The target is a bacterial tetratricopeptide repeat protein, or possibly one domain of it: MSQSISTTQDDLAQKSTLELAQLLAEKCAIAPNDWHRLKANRKAQANQHITAALVYLESGQTQEALAHLQQAVGWLDRSVSPLPCPTHGTH

The starting binder is an antibody Fv: VH: EVKLVESGGDLVKPGGSLKLSCAASGFTFSDHAMSWVRQTPDKRLEWVATIYRRGSDKYYPDSVKGRFTISRDNAKNTLYLQIDSLKSEDTAIYFCARFAGPDDEDYWGQGTSVTVSS VL: DIVMTQSPATLSVTPGDRVSLSCRASQTIWVLVHWYQQKSHESPRLLIKFAKDLESGIPSRFSGSGSGSDFTLSINSVEPEDVGVYYCQNARFSRITFGGGTKLEIK

Predicted starting complex, target first:
């Protein structure tokens, strides 16, 4: 049994919280090529907003961070809904 | 009181090599990432390398990757840039910089001039 | 690479004018944009960090705004010492790029 550690203690210590937040936000960003597939995925949407909020917070932009956190809450508690398909209005 | 002083710029031929130095003082050098930025004759600024405080993490744009090597000696408070396989487009003033963070101030040296001519 | 597009290329102004300099990123950089001033024969000087935070020692006539990909540097009342070239910098980790600059001149 062995485990591989992808980062060392030294690697984490060299990067700031803001730099680590940027790496997370890049990983969690919904790329244009993925948008149609992920636009209704609540976890993906929430993660995109949570990680963006962390970048804004660590950049000193508290109001932008708050706006993104409010969006993330909305995706998780279902108060935000994905946009309907182009044939919207189907009652 | 923070000072960054670059040296080692020269007139060199294409295909040659050059090593630039930056002497740092007035701050705890080993606590900070350091960068090199060049300014070409048309006044464009181009970031060319960053090295993190312990020297193991290094980053370069694709335009110089494989030819440029950033390094540091924390005991001597000195940053280095090794430039190999010099090209005419490497002609620039090379600045040593400590970029600002949220709580850190920005500092640049005065630059050292590199001219690559055939 | 993240392309930073600055406009206009040159601004010719009269002292006391209010001016705005534009910088557009080719993809989101959140607020990771810094604004630099470079005077003739000097190294660049940081004016604004993180889109809107004034660097220590910079006059309050300078301000910055924007988020995402569109950013603006404003000078409320231009002074003769403001002559120089202004650069925006994308400061995203490992992907740093600069705009082509806006030259500010006095008429």

The site is mostly helical. VH meets target D10, Q14, K15 and E19 through CDR-H2, while VL covers L18, Q22, L23, E26 and a second stretch around V55, Y56 and Q61. Numbering is sequential along each chain, with no antibody scheme applied. All structures and effects on binding here are computed from predicted complexes, not measured. Each design is made from, and compared with, the best so far, called the template.

The first design, VL S94D, changes a CDR-L3 serine with no consistent target contact. Predicted affinity increases. The aspartate hydrogen-bonds to target Q22, which probably outweighs the cost of lying near the negatively charged E26. This design becomes the template.

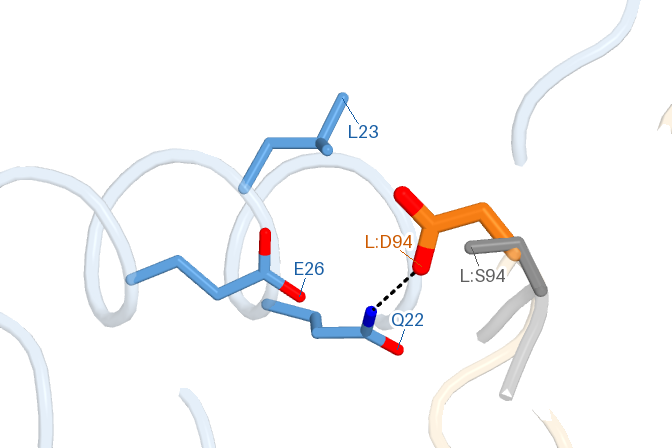
VL S94D beside target Q22, L23 and E26, with the old side chain gray, the new one orange and target residues blue. Dashes in these pictures mark polar contacts in a single prediction; the description keeps to bonds found in a majority of the models.

VH R54L replaces a CDR-H2 arginine that forms a salt bridge with target D10 and lies against Q14. Predicted affinity is essentially unchanged, so the template stays. Leucine gives up D10 but keeps the packing and backbone hydrogen bond with Q14, suggesting that the salt bridge adds little.

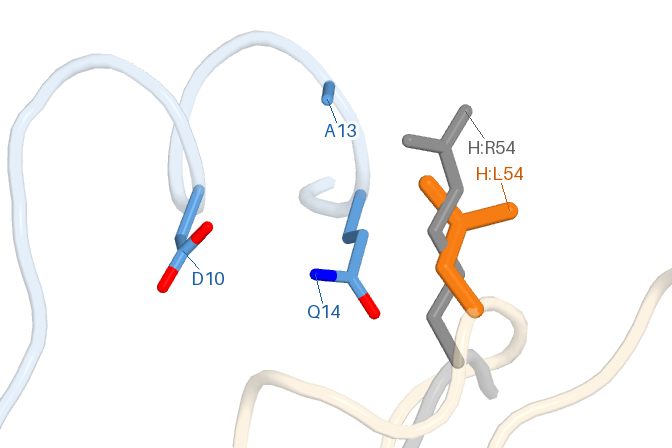
VH R54L with target D10, A13 and Q14.

In VH R53Q + VL F93P, the original CDR-H2 arginine hydrogen-bonds to the backbone of target A13 and touches Q14. The CDR-L3 phenylalanine rests on K15, E19, Q22 and L23, with a backbone hydrogen bond to Q22. The result is a far poorer predicted binder, with no reliable placement on the target. Glutamine shortens the side chain's reach, while proline removes an aromatic face and constrains the loop; either could be responsible.

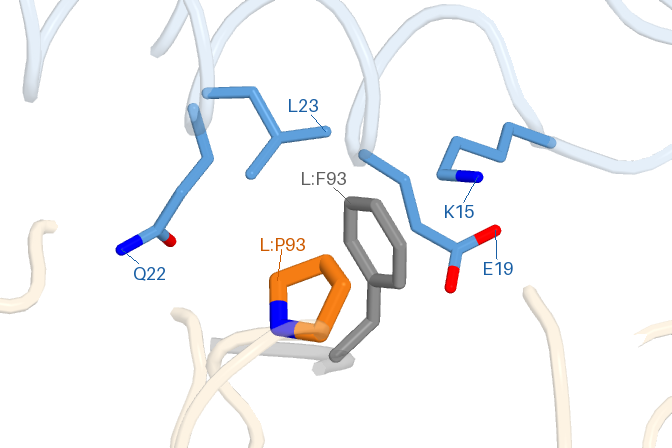
VL F93P with target K15, E19, Q22 and L23.

VL D53L removes a CDR-L2 hydrogen bond to target Q61. Predicted affinity holds about level, and the replacement is not kept. Leucine only grazes S59 and Q61, so this position seems to contribute little.

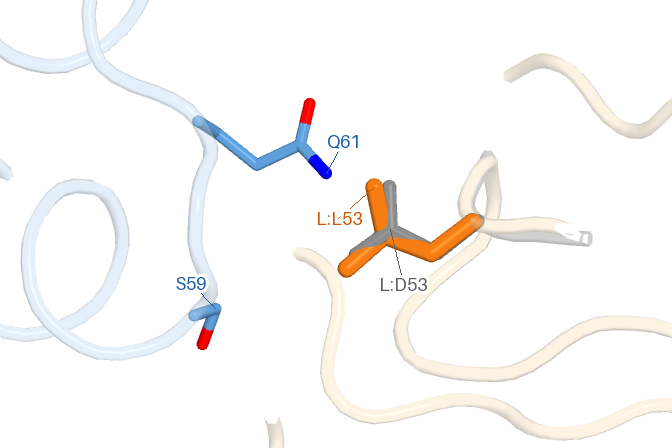
VL D53L near target S59 and Q61.

VH Y59Q + VL R92H alters a CDR-H2 tyrosine that contacts and hydrogen-bonds to target K15, and a CDR-L3 arginine that touches Q22 and pairs with E26. Predicted affinity decreases sharply, and the binding geometry becomes uncertain. The pair removes an aromatic surface and a dependable positive charge, and their effects cannot be separated here.

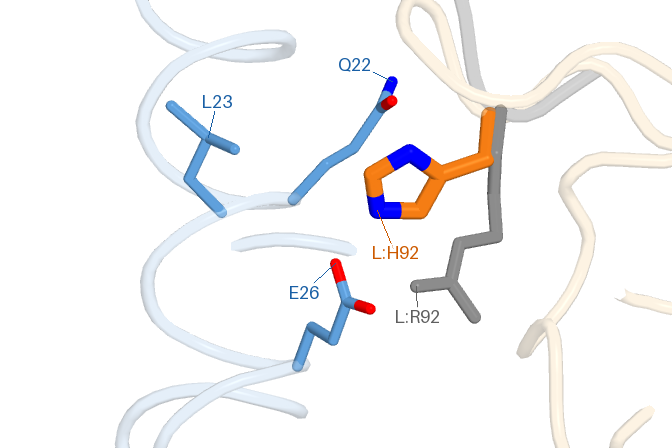
VL R92H with target Q22, L23 and E26.

The lysine replaced in VH K58Y sits in CDR-H2 and just brushes target Q3. This design is neither a better nor a poorer predicted binder, and the template stands. Tyrosine does settle against Q3, but contact at this fringe of the site apparently earns little.

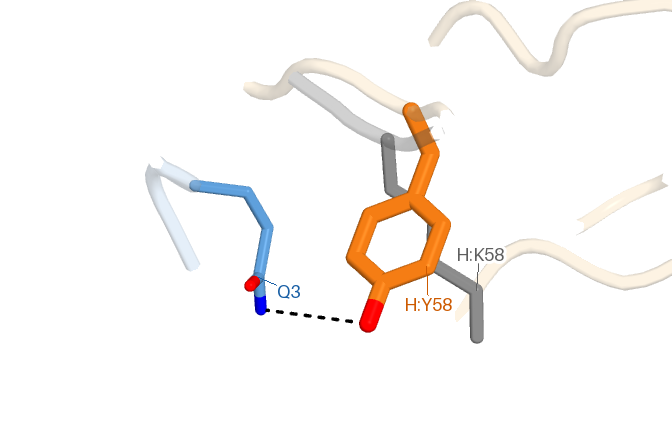
VH K58Y next to target Q3.

VH P102T + VL V31F changes the CDR-H3 proline lying on target L18 and the CDR-L1 valine lying on Y56 and Q61. It is a much poorer predicted binder, with no well-defined complex. Threonine may loosen the loop over L18, or phenylalanine may be too bulky for the valine's space.

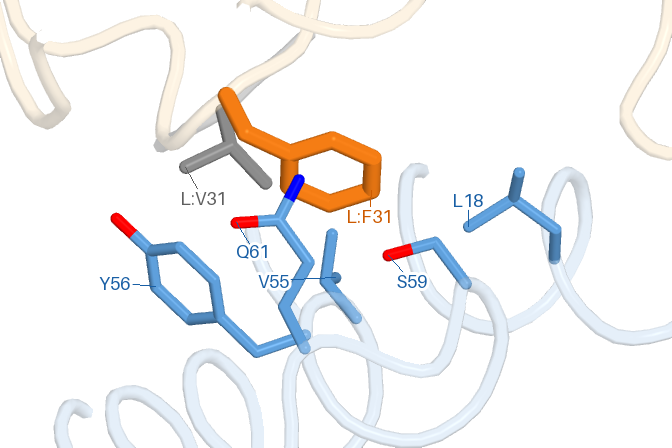
VL V31F with target L18, V55, Y56, S59 and Q61.

VL W30L + F93P replaces two aromatic residues: the CDR-L1 tryptophan spanning target A25, E26, A52, V55 and Y56, and the phenylalanine on K15, E19, Q22 and L23. Predicted affinity decreases steeply, and no trustworthy pose emerges. Lost nonpolar surface is a plausible cause. F93P is suspect, having appeared in both this and an earlier failed pair, but neither isolates it.

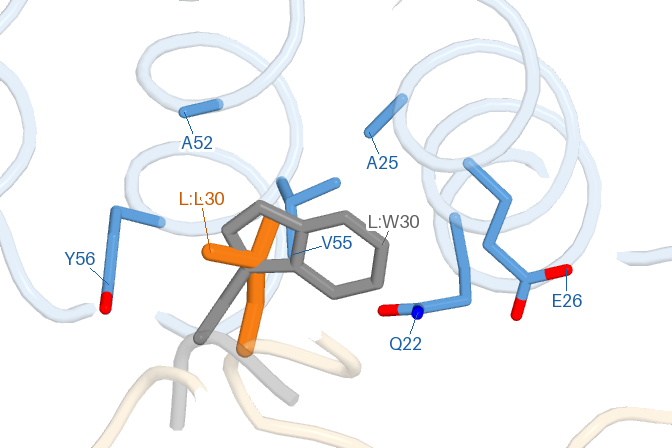
VL W30L with target Q22, A25, E26, A52, V55 and Y56.

VL V31A + K52S changes the valine on target Y56 and Q61, together with a CDR-L2 lysine that touches Q61 and forms a salt bridge with E64. The result is a better predicted binder and the new template. Alanine keeps both of the valine's partners, serine hydrogen-bonds to Q61, and framework VL S67 now touches E64. Smaller side chains may let VL sit more comfortably here, though the credit belongs to the pair.

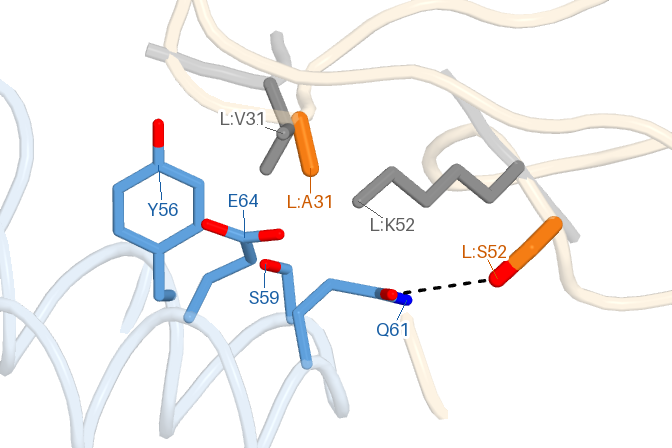
VL V31A + K52S with target Y56, S59, Q61 and E64.

VL W30L is next made alone, where the tryptophan now covers target A25, A52, V55 and Y56. Predicted affinity decreases. Leucine keeps the last three but no longer reaches A25, and nearby VL A31 and L32 lose contact with target Q61 and L18, respectively. The broad indole ring probably bridges the two helical stretches better than leucine can.

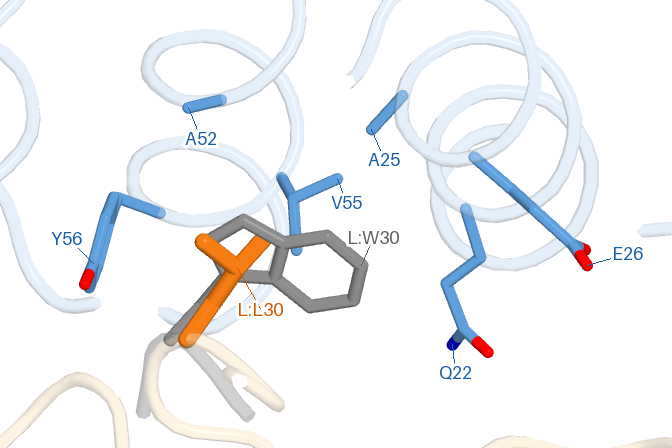
VL W30L with target Q22, A25, E26, A52, V55 and Y56.

VL A91T enlarges a CDR-L3 alanine that scarcely reaches target Q22. This is a poorer predicted binder. Threonine makes no more contact than alanine, so direct interactions do not explain the result. VH P102 loses its contact with target L18, hinting that the branched side chain shifts neighbouring loops.

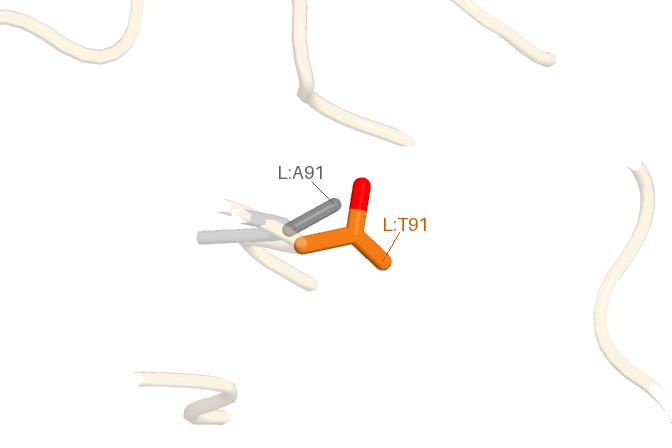
VL A91T, with no target residue close enough to be drawn.

VL R92T removes the arginine's salt bridge with target E26. Predicted affinity increases, and the replacement joins the template. Threonine nestles against Q22, while VL W30 regains contact with E26. New backbone hydrogen bonds link VH R53 to target Q14 and VL G68 to target Y56. A compact residue may allow a better overall fit, with VL R95 still supplying a charged partner for E26. Arginine is thus dispensable here, so the earlier failure of VH Y59Q + VL R92H may reflect the lost tyrosine or a poor fit for histidine.

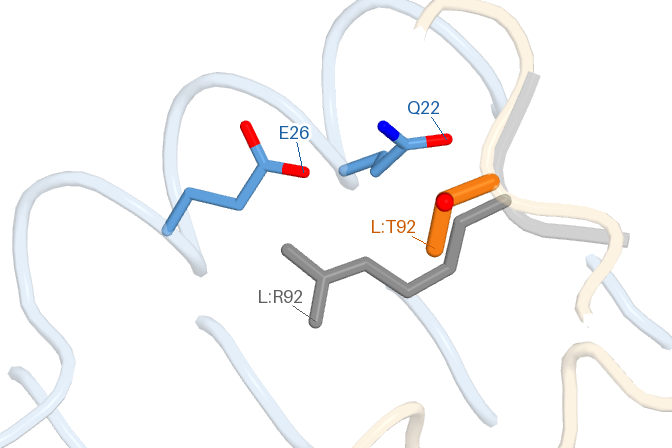
VL R92T with target Q22 and E26.

VH R53S shortens the arginine that hydrogen-bonds to the backbone of target A13 and both touches and hydrogen-bonds to Q14. This single replacement gives a far poorer predicted binder that cannot be placed with confidence. Serine probably lacks the length to reach A13 or cover Q14. The loss of this arginine could therefore also account for the earlier result with VH R53Q + VL F93P.

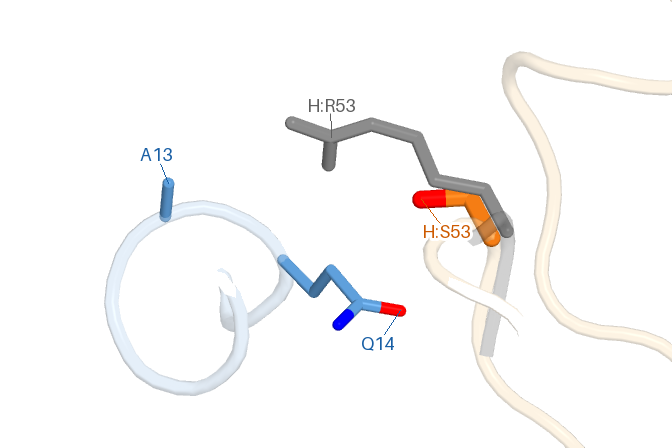
VH R53S laid onto the template's pose, with target A13 and Q14.

VH R53W + VL R95T changes that same arginine and the CDR-L3 arginine paired with target E26. Predicted affinity decreases greatly, again without a settled pose. Tryptophan offers bulk but presumably cannot reproduce arginine's flexible reach and hydrogen bonding. Removing the remaining salt bridge to E26 may add to the damage, but that replacement is not tested alone.

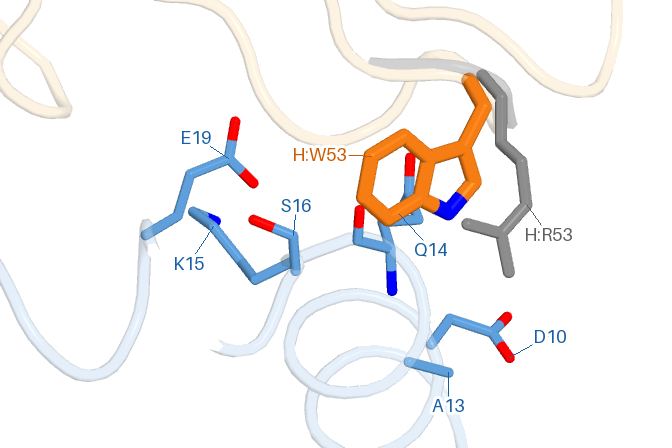
VH R53W laid onto the template's pose, with target D10, A13, Q14, K15, S16 and E19.

VL W30L + D94S replaces the tryptophan on target A25, E26, A52, V55 and Y56, and reverts the aspartate that hydrogen-bonds to Q22. The design is a much poorer predicted binder. Leucine retains only A52, V55 and Y56, serine finds no lasting partner, and CDR-H2 loses some contact with target Q14 and K15. Leucine and serine were each the weaker choice in earlier single comparisons, so their costs probably combine.

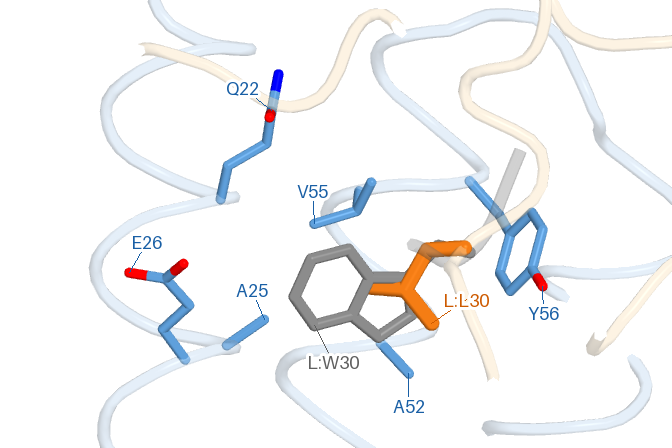
VL W30L with target Q22, A25, E26, A52, V55 and Y56.

The best design overall carries VL V31A + K52S + R92T + S94D, with VH unchanged. It is a far better predicted binder than the starting Fv, although its modelled interface is only moderately confident.

Its sequence is: VH: EVKLVESGGDLVKPGGSLKLSCAASGFTFSDHAMSWVRQTPDKRLEWVATIYRRGSDKYYPDSVKGRFTISRDNAKNTLYLQIDSLKSEDTAIYFCARFAGPDDEDYWGQGTSVTVSS VL: DIVMTQSPATLSVTPGDRVSLSCRASQTIWALVHWYQQKSHESPRLLIKFASDLESGIPSRFSGSGSGSDFTLSINSVEPEDVGVYYCQNATFDRITFGGGTKLEIK

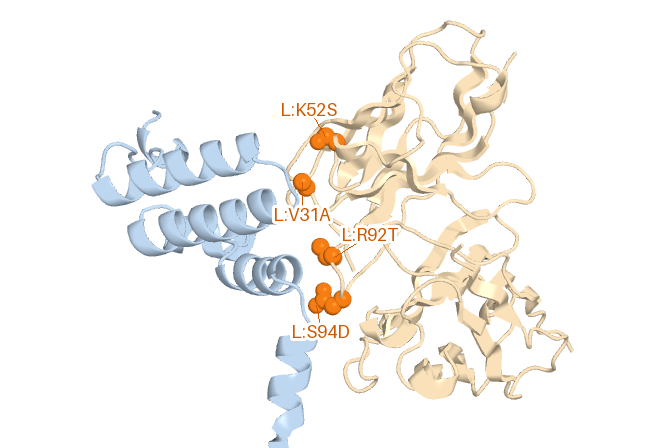
The whole final complex, with the target pale blue, the binder pale orange and side chains that differ from the start as orange spheres.

For this target, the predictions favor a long hydrogen-bond donor, arginine, at VH 53 to meet target A13 and Q14, and a broad aromatic, tryptophan, at VL 30 across target A25, A52, V55 and Y56. Around target Q22, they favor aspartate at VL 94 and a compact threonine at VL 92. Near target Y56 and Q61, they favor small residues at VL 31 and 52, taken together.

VL F93, VL R95, VH Y59 and VH P102 are prudent to keep, although the evidence comes only from paired replacements. VH 54, VH 58 and VL 53 each tolerate the replacement tried, without predicted gain. The predictions argue against replacing VH R53, shrinking VL W30 or enlarging VL A91, and more tentatively against proline at VL 93 or bulk at VL 31. They also give no reason to preserve every salt bridge: those to target D10 and E64, and that from VL 92 to E26, can each go in designs with equal or higher predicted affinity.